User: How can a nanobody grip a helical surface that mixes greasy side chains with charged and polar ones? The target is a Sel1 repeat protein from Aurantimonadaceae.

Target: MARFELLDGDFGTALGLAAPIGETLFAMGLRYASGRDGETDLVSAHMYFNLADQMGAEEASVHRQDVAAMMTKTEIGRALRLAREWLARN

Starting nanobody: QVQLVESGGGLVQTGDSLRLSCAASGRTFSEYFMGWFRQAPGKERELVAAITRVLSLTYYADFAKGRFTISRDNAKNMLYLRMSSLKPEDTAVYYCAATGGDPAYPGEENFDYWGQGTQVTVSS

Co-folded model of the target and the binder:
Amino acid sequence: MARFELLDGDFGTALGLAAPIGETLFAMGLRYASGRDGETDLVSAHMYFNLADQMGAEEASVHRQDVAAMMTKTEIGRALRLAREWLARN
Amino acid sequence: QVQLVESGGGLVQTGDSLRLSCAASGRTFSEYFMGWFRQAPGKERELVAAITRVLSLTYYADFAKGRFTISRDNAKNMLYLRMSSLKPEDTAVYYCAATGGDPAYPGEENFDYWGQGTQVTVSS
């Protein structure tokens, strides 16, 4: 009974079988971190891993640290500003 | 803590290829930023290549670009260095190194754990 009522009330949630926002942001981070010759958009990757971490994706922090290890301080600063701007819009 | 043991060194000829391996013991290998360093007689130890924890992003010293490939296998706790087109100036002791810290760029002072080294000698 309660299960079926939750499915009725959760029908929109079940239809929205999209990954939680943290997993979606993490997947974006992975996409930007990859590249043909090891070349990446590290600023975007850092931003998305940072946001994914804040939204509960467990592995996002270590992935963010990986991209950060290959970035300059200026690039990290830009990525942090982009993450704050994203949070302000959402 | 991690313990590192290198292998695969030896005597080879100019133009040969060689693969170095580094076996890591202990838990949490995937938490370490890893690198290969080398030290020739009378010279300072220098970075050869480095690789990040999980994304396997890599850095190569200029002399290694196009000739050497660093890789890791987190399931096997192994770090590798494939060296091709070897030259006499590549003669050195090669060291595996690891850090759990967050270096901005790989450098000797940023690595906490070191193997004992493996000798590579490249003859003319």

Model: It must cover the greasy parts while giving buried polar groups hydrogen-bond partners. All structures and binding effects here are computed, not measured. Numbering runs sequentially along each chain, without an antibody scheme. Mutations are in the binder, and each design is compared with the template, the best so far.

User: What does T52K+A104E do? In CDR2, T52 hydrogen-bonds to target D66 and rests against D66 and M70. In CDR3, A104 grazes target A69 and M71.

Model: It is predicted to bind far worse, with no reliable pose. Lysine may be too long for threonine's place, though glutamate could also be responsible.

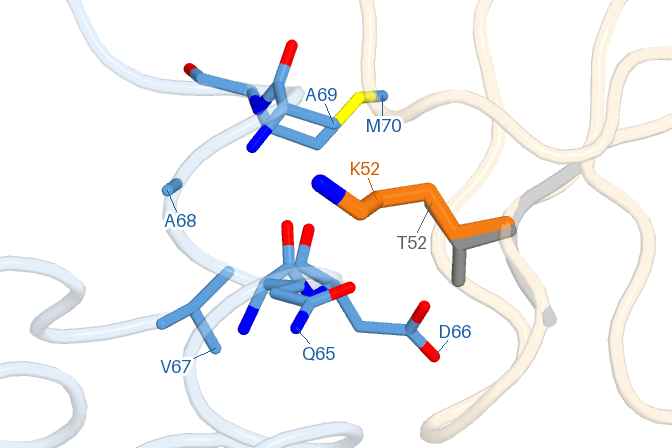
T52K overlaid on the template's pose near target D66 and M70, with the old side chain gray, the new orange and target residues blue. Here and below, any dashes link polar atoms that lie close in one sampled model; the text follows the consensus of the predictions, so the two can differ.

User: And Y105V+P106R, in CDR3? Y105 brushes target A69, while P106 has no steady contact.

Model: Predicted binding improves, making this the template. V105 still brushes A69, and R106 now just reaches A69 and M70. Replacing a bulky ring and a rigid proline may help the loop settle.

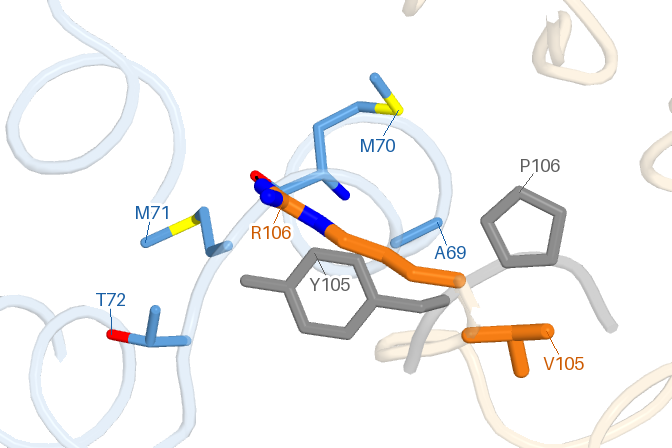
Y105V+P106R beside target A69 and M70.

User: What about R53K+L55W, in CDR2? R53 hydrogen-bonds to target Q65 and forms a salt bridge with D66. L55 lies against F49, H63 and D66, and both make backbone hydrogen bonds to D66.

Model: Predicted binding falls sharply, and no dependable pose emerges. Lysine keeps the charge, so tryptophan's bulk is the likelier problem.

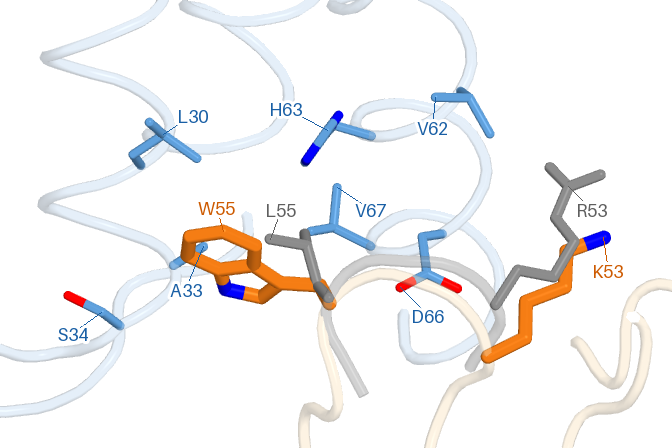
R53K+L55W near target H63 and D66.

User: How does F33D+L57W fare? F33, in CDR1, sits against target D66 and A69; L57, in CDR2, against V67 and M70.

Model: It is predicted to bind much worse, and its placement is uncertain. Aspartate could repel D66, and tryptophan could crowd the greasy patch.

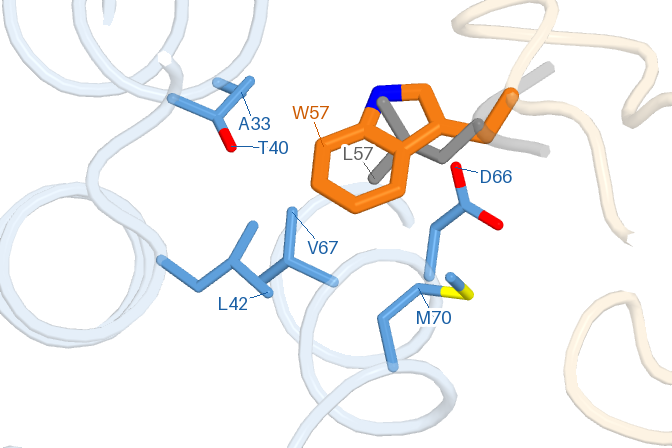
L57W near target V67 and M70.

User: What of S56L+P103G? S56 skims target D66, and P103 leans on Q65 and A69.

Model: This design is predicted to bind better and becomes the template. L56 still skims D66, and G103 only brushes A69. These contacts don't explain the gain, though glycine might relax CDR3.

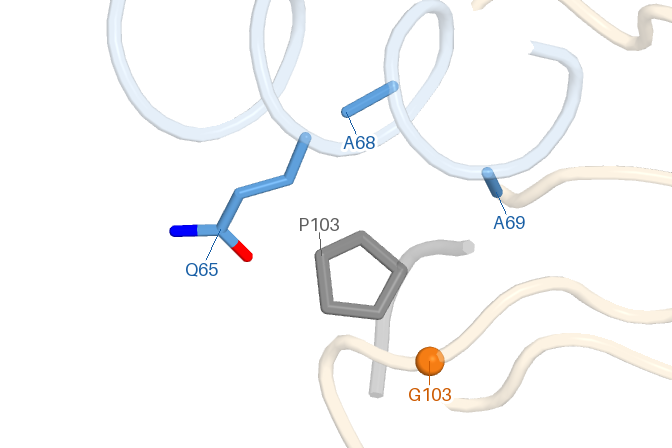
P103G beside target Q65 and A69.

User: And L55Y+G103R? L55 nestles against target A33, F49, H63 and D66, with its backbone bonded to D66. G103 grazes A69.

Model: Predicted binding is greatly reduced, with no trustworthy pose. Tyrosine may overfill leucine's niche, or arginine may disturb CDR3.

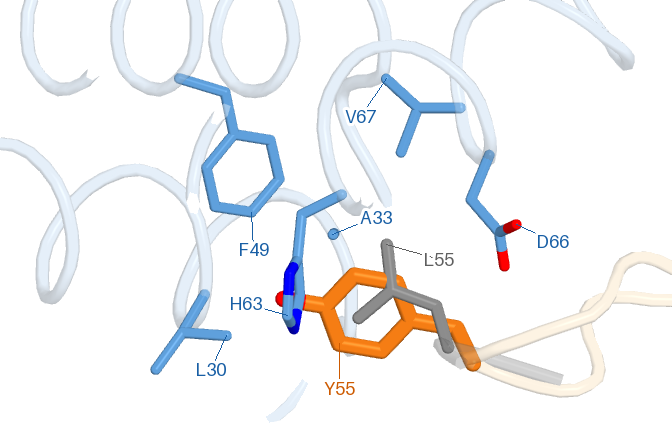
L55Y near target A33, F49 and H63.

User: What happens with F33H+V54I? F33 contacts target D66 and A69. V54 contacts V62, H63 and D66, and bonds to D66 through its backbone.

Model: Predicted binding is improved, and both mutations join the template. H33 keeps the same neighbors, as does I54 apart from V62. Histidine may suit the acidic D66 better than phenylalanine does. Binder R53 loses its Q65 hydrogen bond and D66 salt bridge, so these appear dispensable.

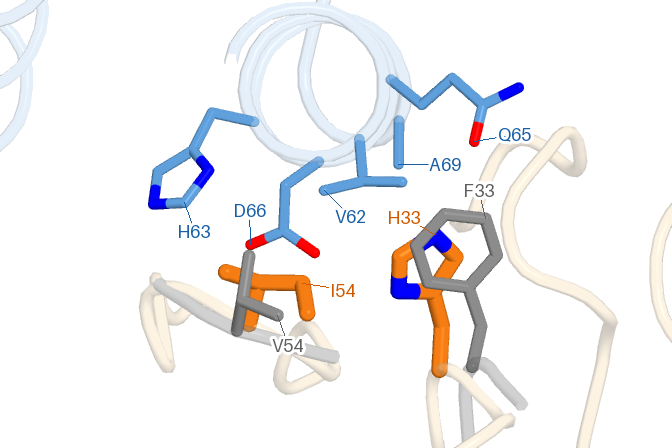
F33H+V54I around target H63, D66 and A69.

User: How about T52N+L57D? T52 bonds to target D66 and touches M70, while L57 covers V67 and M70.

Model: The pair is predicted to bind far worse and has no convincing pose. A charge on a greasy patch is probably costly, and asparagine may miss threonine's bonding geometry.

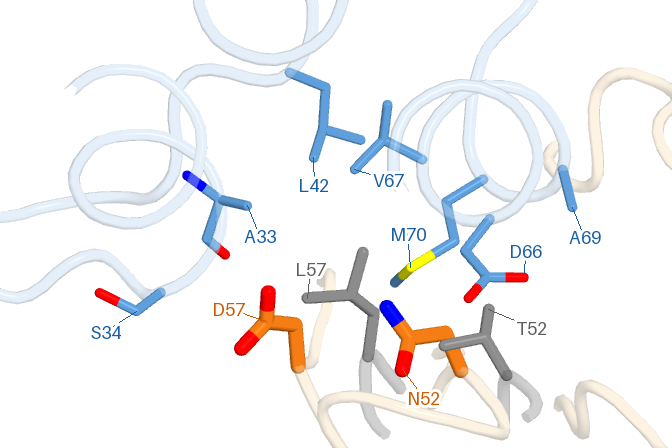
T52N+L57D near target D66, V67 and M70.

User: And G101P+A104N, in CDR3? G101 lightly touches target Q65, and A104 lightly touches A69.

Model: Predicted binding is about unchanged, so the template stays. P101 still grazes Q65, N104 hydrogen-bonds to the backbone of target A68, A69 and M71, and binder D102 gains a bond to Q65. These bonds may merely replace ones to water.

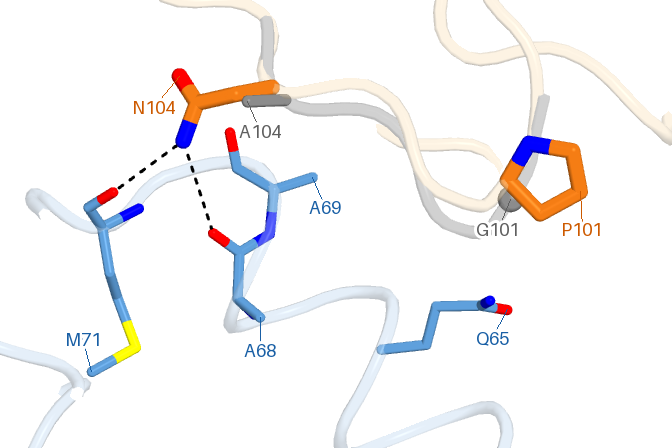
G101P+A104N beside target Q65, A68, A69 and M71.

User: What about A104N+E108V? A104 grazes target A69, and E108 has no lasting contact.

Model: Predicted binding hardly moves, and neither mutation is kept. N104 bonds to the target's M71 backbone, while V108 makes no steady contact. Again, an extra hydrogen bond seems to buy little.

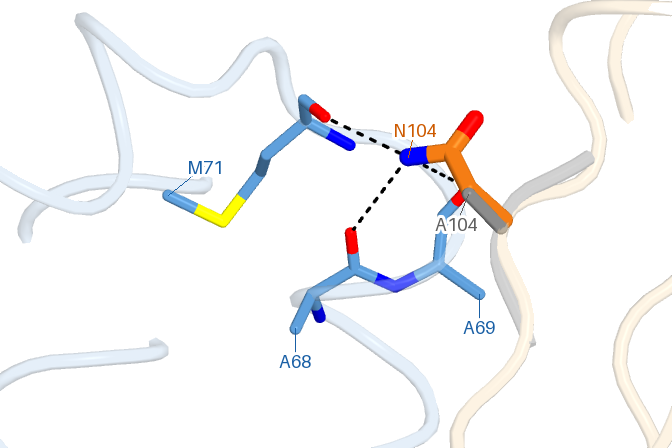
A104N beside target A68, A69 and M71.

User: What does T99A+D102G do? T99 has no steady contact, and D102 skims target Q65.

Model: It is predicted to bind about as well as the template, which stays. Neither new residue holds a contact, though binder R106 now rests on target M70. Both old side chains seem peripheral.

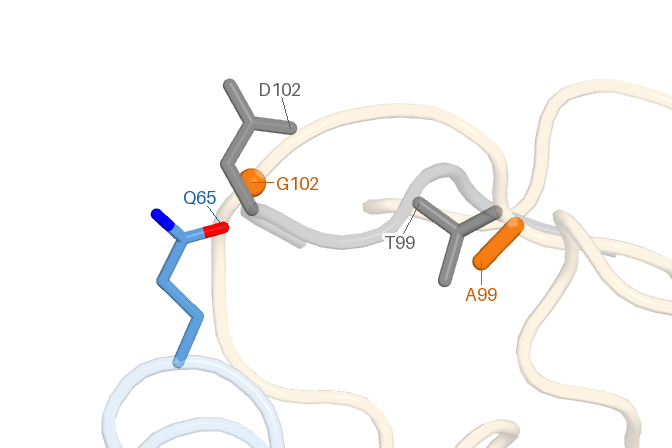
T99A+D102G near target Q65.

User: And T52D+R106N? T52 bonds to target D66 and touches M70. R106 now hydrogen-bonds to the M70 backbone.

Model: Predicted binding drops steeply, leaving the pose unresolved. Aspartate would face another acid in D66, and asparagine may be too short to replace arginine.

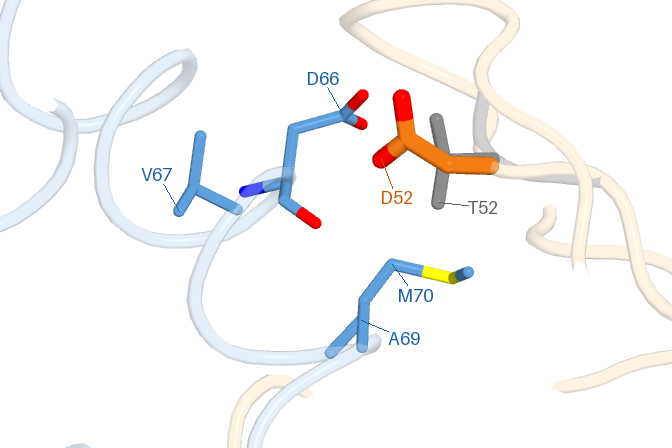
T52D overlaid on the template's pose near target D66 and M70.

User: How does L55N+G103Y compare? L55 contacts target F49, H63 and D66, including its backbone bond. G103 brushes A69.

Model: It is predicted to bind much worse. N55 retains only a glancing contact with D66, and Y103 merely brushes A69. Binder L56 takes up H63 packing and a backbone bond to D66, while R53 regains Q65. CDR2 seems to shift without replacing leucine's contact with F49.

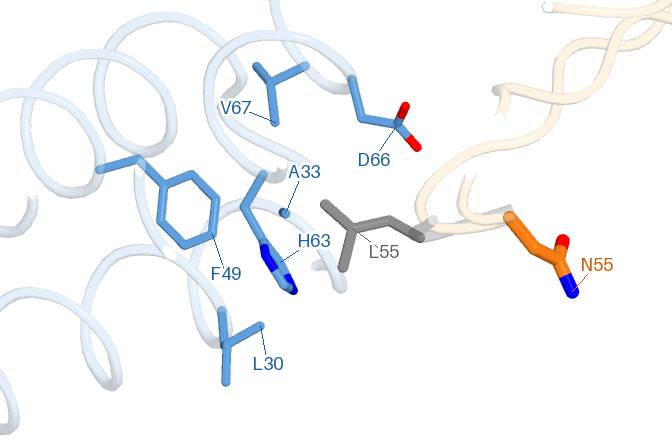
L55N near target F49, H63 and D66.

User: What about L55I+L57Q? L55 sits against target F49, H63 and D66, and L57 against V67 and M70.

Model: Predicted binding is heavily reduced. I55 preserves leucine's contacts, while Q57 keeps M70 but loses V67. That points toward polar glutamine, although isoleucine's different branching may contribute.

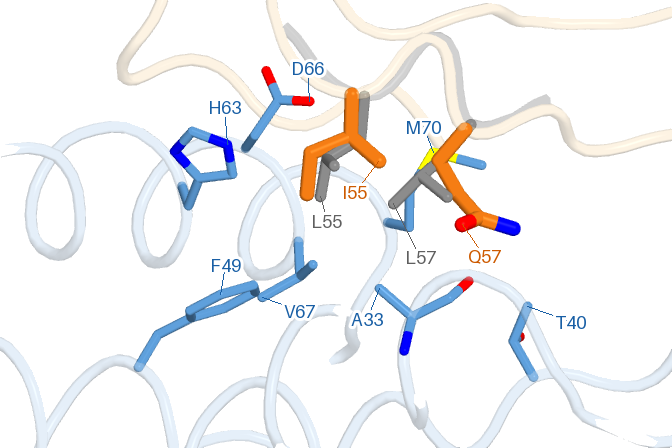
L55I+L57Q near target F49, H63, V67 and M70.

User: And I54F+D102E? I54 lies against target H63 and D66, with a backbone bond to D66. D102 grazes Q65.

Model: This one is predicted to bind far worse. F54 keeps its D66 contacts but trades H63 for V62, and E102 presses on Q65. The ring may fit poorly beside H63, though the mutations aren't tested separately.

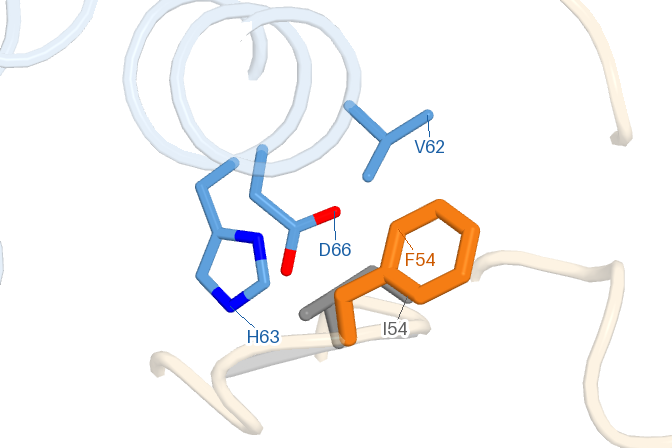
I54F near target V62, H63 and D66.

User: What of G101A+D102A? Both old residues just reach target Q65.

Model: Predicted binding stays level, and the template is retained. Both alanines still graze Q65, suggesting that this stretch needs no acid.

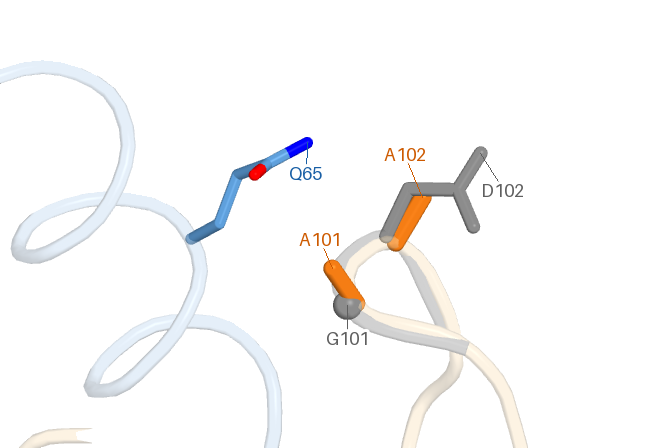
G101A+D102A beside target Q65.

User: How about L57F+V105E? L57 covers target V67 and M70. V105 now rests on A69 and M70, with a backbone-to-backbone hydrogen bond to A69.

Model: Predicted binding suffers badly, and no pose is credible. Phenylalanine may be too bulky, or glutamate too polar for its nonpolar neighbors.

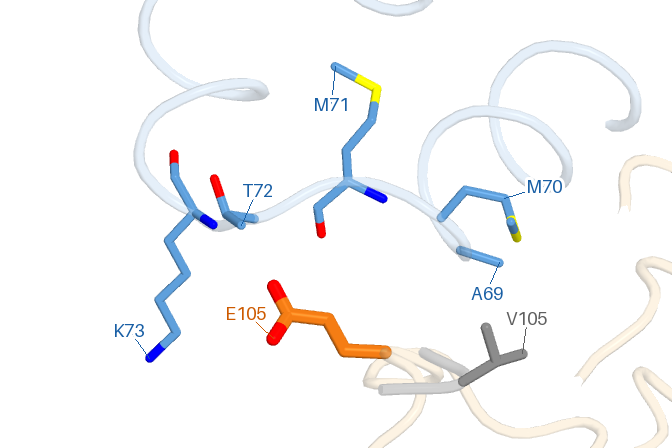
V105E overlaid on the template's pose near target A69 and M70.

User: And T58I+G103F? T58, in CDR2, skims target M70, and G103 skims A69.

Model: It is predicted to bind worse. Both replacements keep the same faint contacts, which leaves the loss unexplained. The loop may prefer glycine's flexibility at 103.

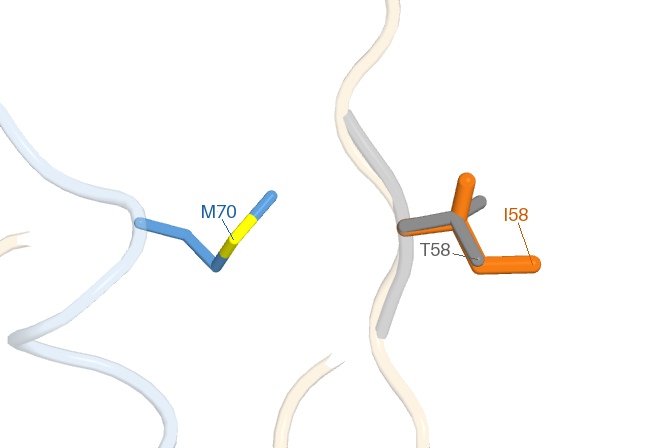
T58I beside target M70.

User: Which design is best overall?

Model: The one carrying F33H+V54I+S56L+P103G+Y105V+P106R. It is predicted to bind far better than the start, with a confidently modelled interface.

Final nanobody: QVQLVESGGGLVQTGDSLRLSCAASGRTFSEYHMGWFRQAPGKERELVAAITRILLLTYYADFAKGRFTISRDNAKNMLYLRMSSLKPEDTAVYYCAATGGDGAVRGEENFDYWGQGTQVTVSS

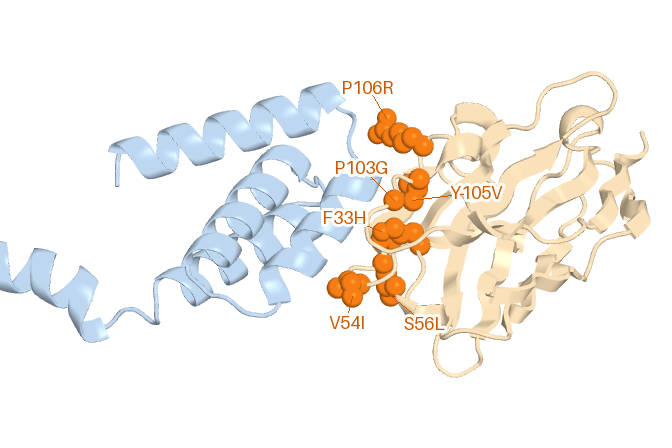
The final complex, with the target pale blue, the binder pale orange and mutated side chains as orange spheres.

User: What does this target want from a binder?

Model: The predictions favor a CDR2 that cradles target D66 with hydrogen bonds from the T52 side chain and the backbone of R53, I54 and L55. Medium-sized aliphatic side chains surround it: I54 on target H63, L55 on F49 and H63, and L57 on V67 and M70. Binder Y59 also covers M70, and H33 offers a polar ring to D66 and A69. In CDR3, the predictions favor flexible G103, compact nonpolar V105 against A69 and M70, and a long R106 reaching the M70 backbone. Binder positions 99, 101, 102 and 108 tolerate some change, and extra hydrogen bonds from 104 bring no predicted gain.

Because mutations come in pairs, individual effects remain inferences. Still, the predictions argue against replacing T52, adding acids near target D66, putting aromatics at binder 54, 55 or 57, making 55 or 57 polar, charging 105, or placing a large side chain at 103.